A Minibinder Against a PA2169 Family Four-Helix-Bundle Protein

A phenylalanine sits on a helical face of the target, a PA2169 family four-helix-bundle protein from a Flavobacteriales bacterium. With a leucine about a turn away on either side, it forms a nonpolar strip amid polar and charged residues. All structures and binding effects described here are computed predictions, not measurements.

Target sequence: MMNREQQIEQLQVLLDRSYDSYQGYSKAAENVEEKALKLFLFNVSLERKDNSMALSQIITDLGGTPDDSGTLKGAAHRTWFDLKSMMMTNTEEVIIEECLRGEEKLVEDYMSVLKEADFPKNIENMLARQLGTVQSRVKKLETLAELETA

Starting binder: DDDDDDDDREEKKEELRERIKPIVRKNQDFISEYIELAQKILGPDLTEKEAEDYAVEFILDYVINNSDDDESLDDAEEKAREFIERIAEEVKDD

In silico complex, binder last:
């Protein structure tokens, strides 16, 4: 149903969201004190950057020109890590909850793209793999959030 | 049946971990950057060996989350190699 240019546009949405996620996790890692949590958040940031690079390559393979700068202007580029979470707050609960909120939105974006777009099988499989990775990290973050409130 | 699955999963995980170790060690672009970063995050007293262990666990966790239980060790190892190579390119200086 969707033409090639619309497919590229949908992939660009995922690329932007994945890059925002990468930056969000990097900032979250800087703002938590517990070292094991810091490393986990940073490792997730690397996974999200990997996702964004794969999406950029797919857009190129489809004949598009990906916008993979990730340095979009502030008004168009909002990290899911809210500015108030960056202000001297030391509540790891808030940071983990912001990561959860961002990840759940990313899950919704992947599901919407997979439902609406008619991709070749190899691209569909790659998107489903990325979604599975995101869902796995949501589950891990929920577990970590429970430990923080105990 | 669930008990058997748990034992097999842990055995496969351990075998995969041992296959991943040399791959991590041989990719200097990846491992040198990861060690530096882990020391920055966890403290300068973290040894390179400890940071390497964290890198191995990171790659292992990625592969497990991206593999079916039926996937062969050879295929899982190749996923690890490909992921490490992609991450190494991402962490190189611009």
């Amino acid at each position: 149903m969707m033409n090639r240019e619309q497919q590229i546009e949908q992939l660009q949405v995922l690329l932007d969201r994945s890059y925002d996620s990468y930056q969000g996790y990097s900032k979250a890692a800087e703002n938590v004190e517990e070292k094991a949590l810091k490393l986990f958040l940073f490792n997730v940031s690397l996974e999200r950057k990997d996702n964004s690079m794969a999406l950029s390559q797919i857009i190129t393979d489809l004949g598009g020109t990906p916008d993979d700068s990730g340095t979009l202007k502030g008004a168009a580029h909002r990290t899911w890590f809210d500015l108030k979470s960056m202000m001297m707050t030391n509540t790891e609960e808030v940071i983990i909850e912001e990561c959860l909120r961002g990840e759940e939105k990313l899950v919704e974006d992947y599901m919407s793209v997979l439902k609406e777009a008619d991709f070749p099988k190899n691209i569909e499989n790659m998107l489903a793999r990325q979604l599975g990775t995101v869902q796995s990290r949501v589950k891990k973050l929920e577990t970590l959030a429970e430990l923080e409130t105990a | 049946d669930d008990d058997d699955d748990d034992d097999d999963r842990e055995e496969k995980k351990e075998e995969l971990r041992e296959r991943i170790k040399p791959i991590v060690r041989k990719n200097q672009d990846f491992i040198s950057e990861y060690i530096e970063l882990a020391q920055k995050i966890l403290g300068p007293d973290l040894t390179e060996k400890e940071a390497e262990d964290y890198a191995v666990e990171f790659i292992l966790d990625y592969v497990i989350n991206n593999s079916d239980d039926d996937e062969s060790l050879d295929d899982a190892e190749e996923k690890a190699r490909e992921f490490i190579e992609r991450i190494a390119e991402e962490v190189k200086d611009d």

That strip is target Leu39, Phe42 and Leu46. Binder helix 2 lies against the Leu39 end, helix 3 runs past the middle toward target Arg129, and helix 4 meets target Leu46 and Asp50.

The first trial combines Y34M, I41L, Y62L and V91K. For this variant, the interface is predicted to bind far worse than the start. The replacements remove tyrosines that hydrogen-bond to target Asn43 and Arg129, a plausible cost, but the binder cannot be placed reliably enough to read new contacts.

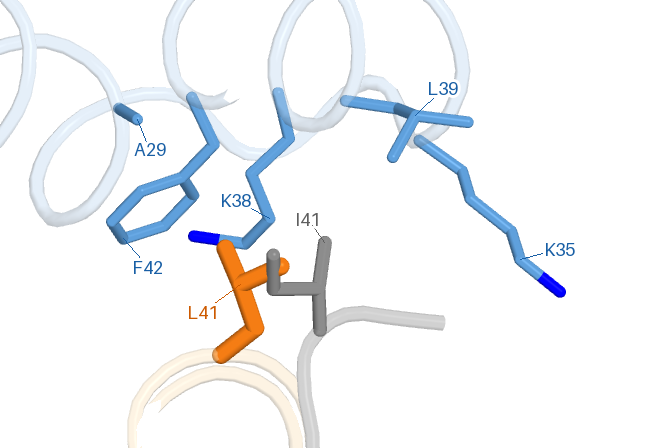
I41L near target Lys38 and Phe42, with the old side chain gray, the new one orange and target residues blue. Only one of the repeated predictions is pictured each time, with dashes for its possible hydrogen bonds; the text goes by what most predictions agree on, which may be fewer bonds.

The I41L, L42Y, F83Y and V91Q variant is expected to bind far less tightly than the starting design, which remains the current lead. Originally, binder Ile41 rests against target Lys38 and Phe42, and binder Leu42 against Lys35 and Leu39. Reshaping both may spoil that fit, though no dependable complex emerges to show it.

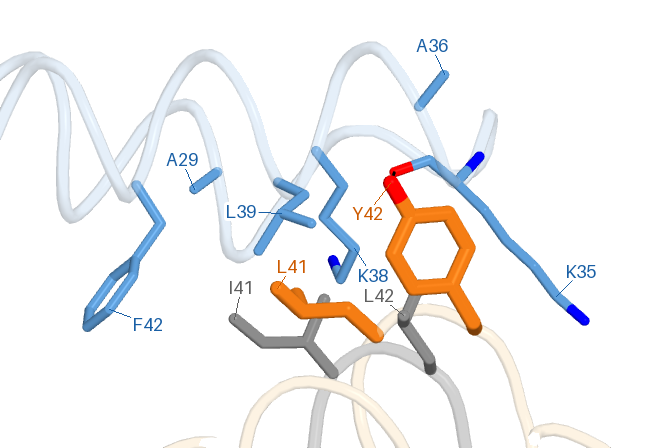
I41L and L42Y near target Lys35, Leu39 and Phe42.

With I41N, Y54M, F58T and Y62Q, predicted binding goes down sharply. The binder's position is again uncertain. Binder Ile41, Tyr54 and Phe58 ordinarily cover target Phe42, Leu39 and Leu46 respectively, so smaller or more polar side chains probably leave the strip poorly buried.

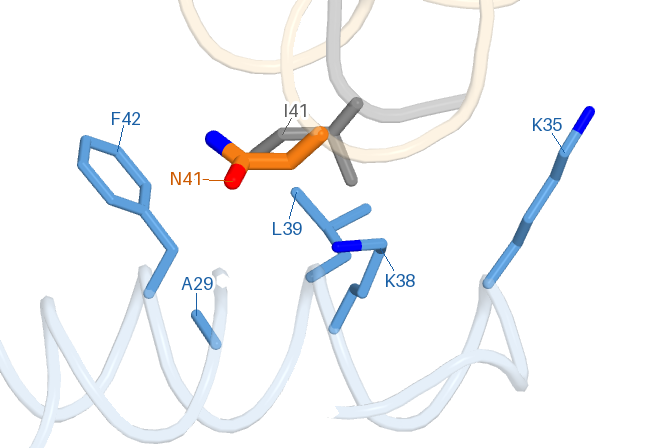
I41N, overlaid on the earlier design's pose, near target Lys38 and Phe42.

For L37E, L42F and I64V, the prediction is that binding strengthens. Binder Phe42 lies against target Lys35 and Leu39 as the leucine did, losing a backbone hydrogen bond but perhaps offering a broader surface. Binder Glu37 keeps the contact with target Phe42, which binder Tyr34 now joins, while Val64 makes no lasting contact. All three replacements pass into the current lead.

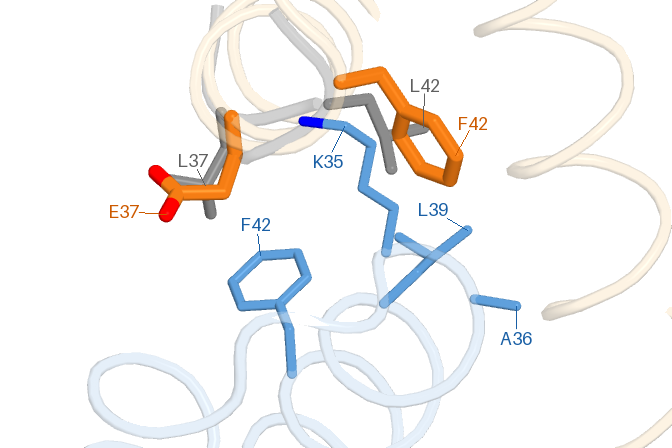
L42F and L37E near target Lys35, Leu39 and Phe42.

For the Y34L, I41F and Y54L variant, the modelled interface binds far worse, with no trustworthy arrangement of the chains. In the current lead both tyrosines touch target Leu39, and Tyr34 also meets target Phe42 and hydrogen-bonds to Asn43. Leucine offers neither ring nor hydroxyl, which may explain the loss.

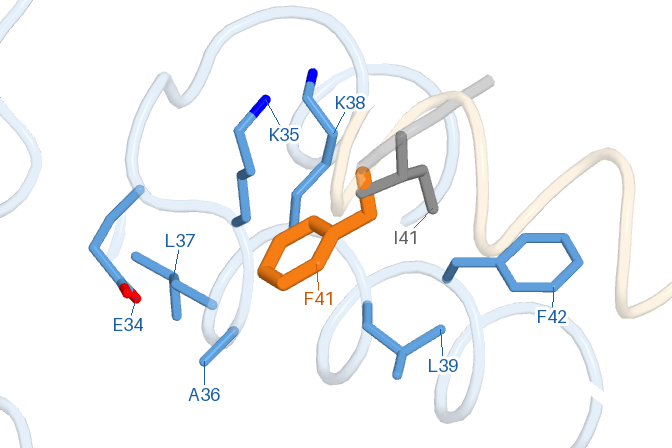
I41F, overlaid on the earlier design's pose, near target Lys35, Lys38 and Leu39.

The I41F, Y62W, E89K and V91L variant is expected to bind more tightly, and becomes the current lead. Where binder Ile41 met target Lys35, Lys38 and Leu39, Phe41 spans Ala29, Glu30, Lys38 and Phe42. Binder Trp62 settles against target Glu47, which the tyrosine only grazed, and Leu91 reaches target Leu46; Lys89 stays off the interface. Larger side chains seem to fill unused space, and I41F is evidently tolerated when binder Tyr34 and Tyr54 remain.

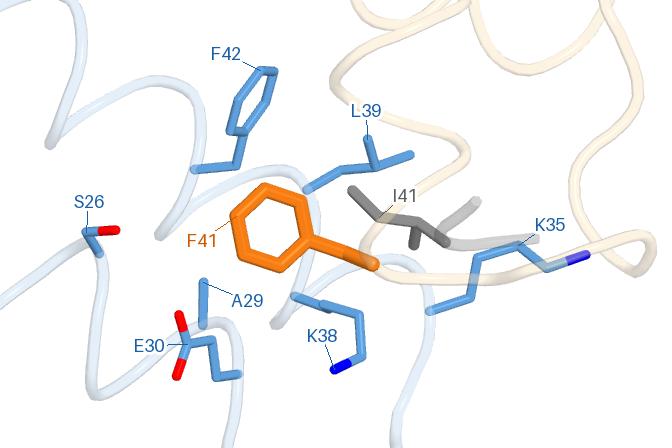
I41F among target Ala29, Glu30, Lys38 and Phe42.

With Y54F, F58L and E90V, computed binding stays about level, and the current lead stands. Binder Phe54 still covers target Ala36 and Leu39. Val90 removes a negative charge beside target Asp50 and reaches Met53, while Leu58 loses the ring's contact with target Leu46. A gain and a loss may be cancelling.

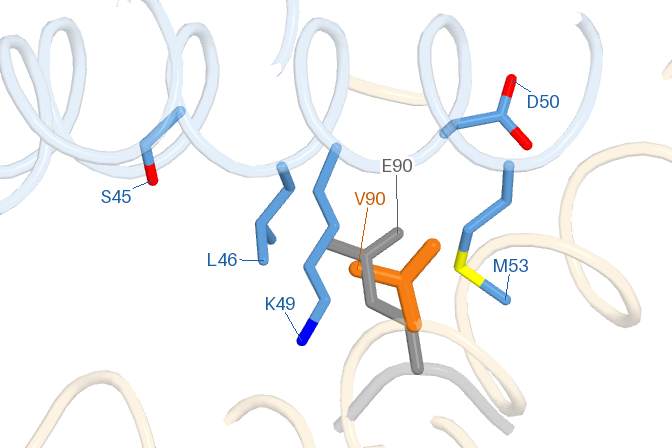
E90V near target Leu46, Lys49, Asp50 and Met53.

N66Y, R86Y and E90K together are predicted to weaken binding greatly. Binder Tyr66 gives up a hydrogen bond to target Thr133, and Tyr86 trades a salt bridge to target Asp50 for a hydrogen bond and packing. Lys90 leaves target Leu46 and Lys49 for Met53. Relieving the repulsion at position 90 apparently cannot repay these losses.

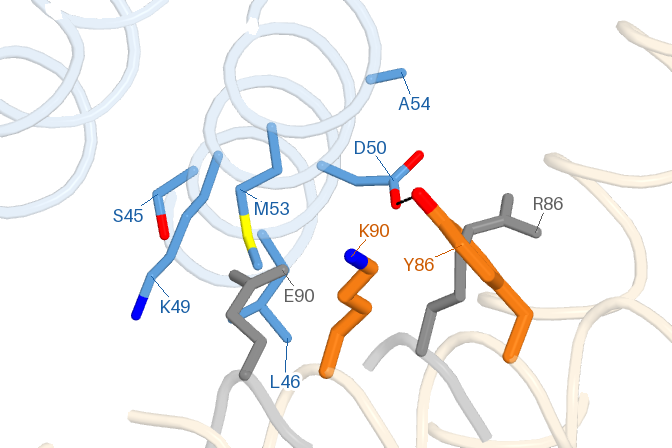
E90K and R86Y near target Lys49, Asp50 and Met53.

For the Y34R, A38I, F41M and D68Y variant, the interface is predicted to bind far worse. Binder Arg34 and Ile38 only brush target Phe42, against which their predecessors nestled, and the hydrogen bond to target Asn43 disappears. Met41 keeps the ring's partners, but Tyr68 loses a salt bridge to target Arg129. The whole binder shifts, possibly because helix 2 no longer seats well.

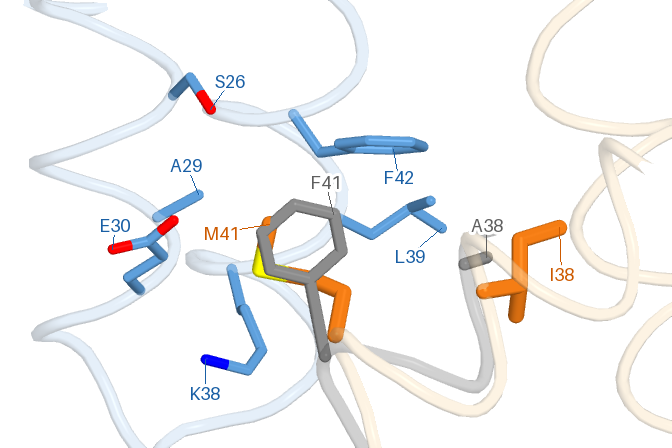
F41M and A38I near target Ala29, Lys38 and Phe42.

The I59V, E85Q and E90V variant is expected to bind more tightly, and takes over as the current lead. Binder Glu90 held a carboxylate near target Asp50; Val90 instead lies against target Leu46, Lys49, Asp50 and Met53. Since Val59 and Gln85 make no persistent target contact, exchanging repulsion for nonpolar packing is the likeliest cause, although the trial does not isolate it.

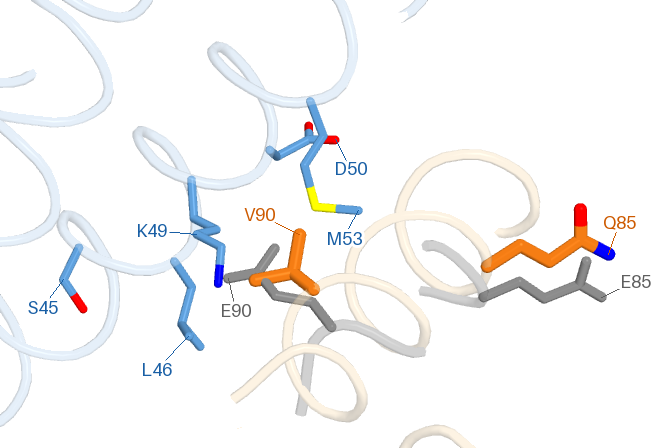
E90V and E85Q, shown with target Leu46, Asp50 and Met53.

With D61E, S72T and D93S, predicted binding stays roughly put, and none is kept. Binder Glu61 loses the aspartate's salt bridge to target Arg137, Ser93 exchanges one with target Lys49 for a hydrogen bond, and Thr72 lies in a loop off the interface. These ion pairs may be worth little, as is common where water competes.

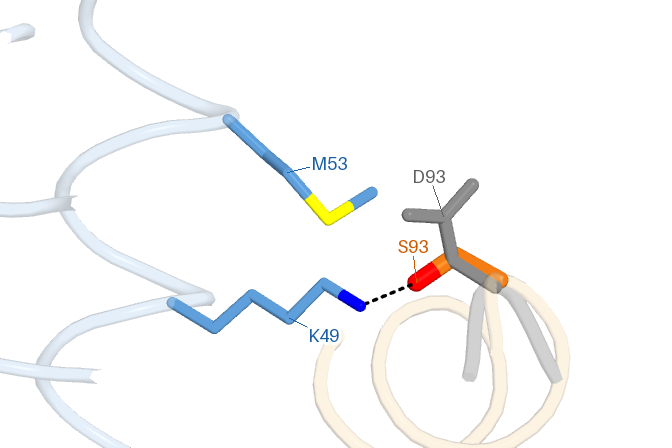
D93S near target Lys49 and Met53.

For F58L, W62Y and I87L, the prediction is that binding weakens. Binder Leu58 retains the ring's partners, but Tyr62 falls away from target Glu47. Leu87 merely skims target Leu46, where isoleucine pressed against both Leu46 and Asp50. Shape and reach appear to matter alongside hydrophobicity.

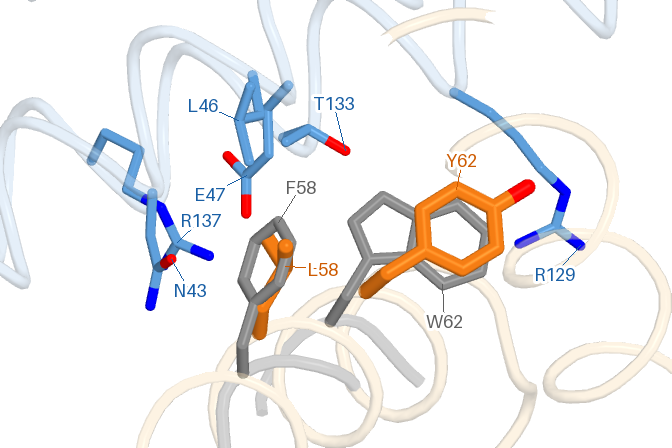
F58L and W62Y near target Asn43, Leu46 and Glu47.

For the E37Q, F58M and N66D variant, the modelled interface binds worse. Binder Gln37 still meets target Phe42, and Asp66 swaps a hydrogen bond to target Thr133 for a salt bridge to Arg129. Binder positions 58 and 62 both lose target Glu47, suggesting that flexible methionine supports this patch less well than a ring.

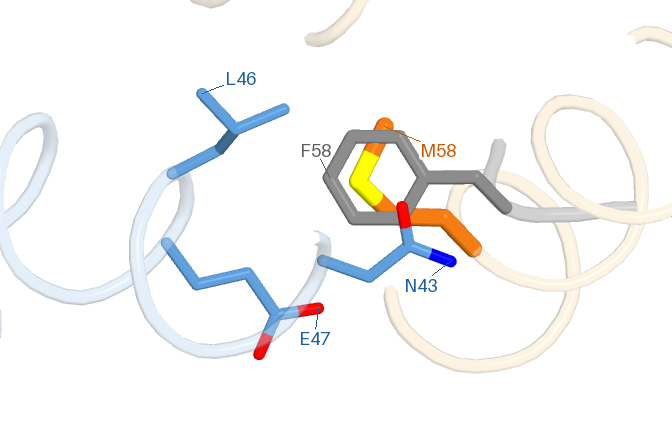
F58M near target Asn43, Leu46 and Glu47.

The F58L, D93N and D94F variant is expected to bind less tightly than the current lead. The binder's terminal Phe94 finds target Tyr22, Phe42 and Leu46, but the aspartates' salt bridges to target Lys49 and the hydrogen bond to Tyr22 vanish. Binder Leu58 also leaves target Leu46. The new packing seemingly falls short of compensating.

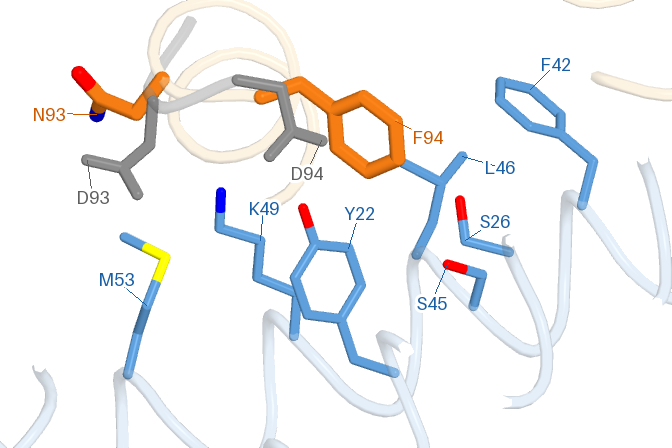
D94F and D93N near target Tyr22, Phe42, Leu46 and Lys49.

With A38S, D61K and W62L, computed binding goes down. Binder Ser38 and Leu62 retain their contacts with target Phe42 and Glu47. Lys61 forfeits the salt bridge to target Arg137 and brings a positive charge near Lys140. That repulsion may be why hydrogen bonds to target Thr133 and Ser136 also break.

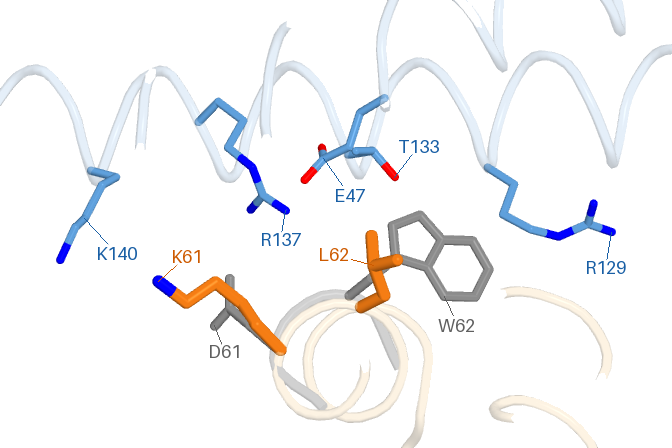
W62L and D61K near target Glu47, Arg137 and Lys140.

E37Y, F41Y, F58Q and F83L together are predicted to weaken binding greatly. Binder Tyr41 keeps target Glu30 but loses Ser26, Ala29, Lys38 and Phe42, perhaps because its hydroxyl fits poorly. Gln58 hydrogen-bonds to target Asn43 but uncovers Leu46 and Glu47. Tyr37 stays on target Phe42, and Leu83 loses only a glancing contact.

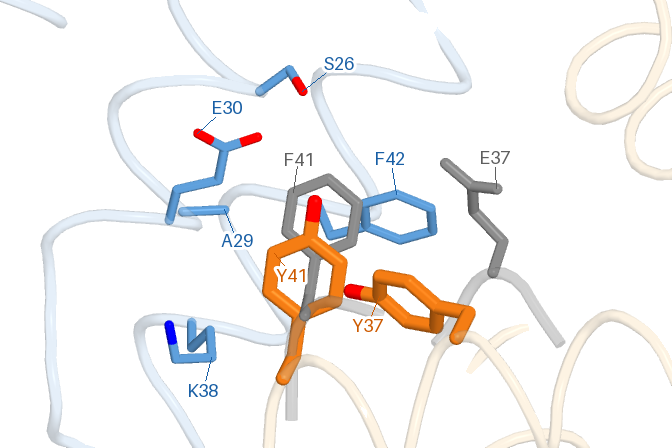
F41Y and E37Y near target Ser26, Ala29, Glu30 and Phe42.

The best design is therefore that of the tenth trial, carrying L37E, I41F, L42F, I59V, Y62W, I64V, E85Q, E89K, E90V and V91L. It is predicted to bind far better than the start, through a confidently modelled interface.

Final binder: DDDDDDDDREEKKEELRERIKPIVRKNQDFISEYIEEAQKFFGPDLTEKEAEDYAVEFVLDWVVNNSDDDESLDDAEEKAREFIQRIAKVLKDD

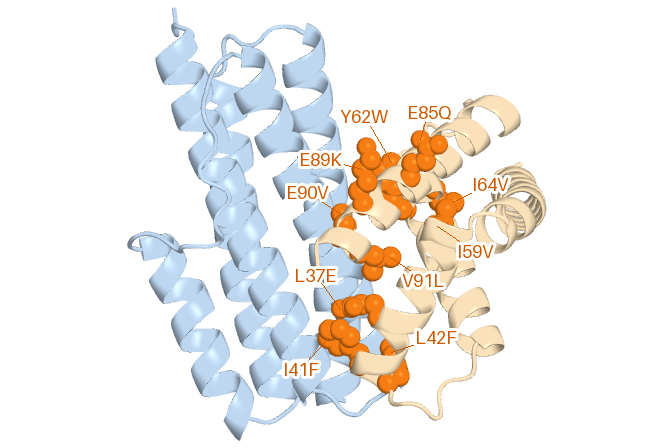
The final complex, with the target pale blue, the binder pale orange and side chains that differ from the start as orange spheres.

The predictions favor close, largely aromatic cover of the target's nonpolar strip, though grouped replacements make each assignment an inference. On the binder, this means Tyr34 against target Phe42 with a hydrogen bond to Asn43, a small Ala38, phenylalanines at 41 and 42, a ring at 54 over target Leu39, and Phe58 and Trp62 across target Leu46 and Glu47. Aliphatic binder Ile87, Val90 and Leu91 complete the enclosure of target Leu46.

Around this core, the predictions favor complementary polar groups: binder Arg86 opposite target Asp50, Asn65 and Asn66 opposite target Ser136 and Thr133, and an acidic binder terminus near target Lys49. They disfavor replacing binder Tyr34, shrinking Phe58 or making it polar, adding a hydroxyl to Phe41, and placing a positive charge at position 61 or either charge at position 90.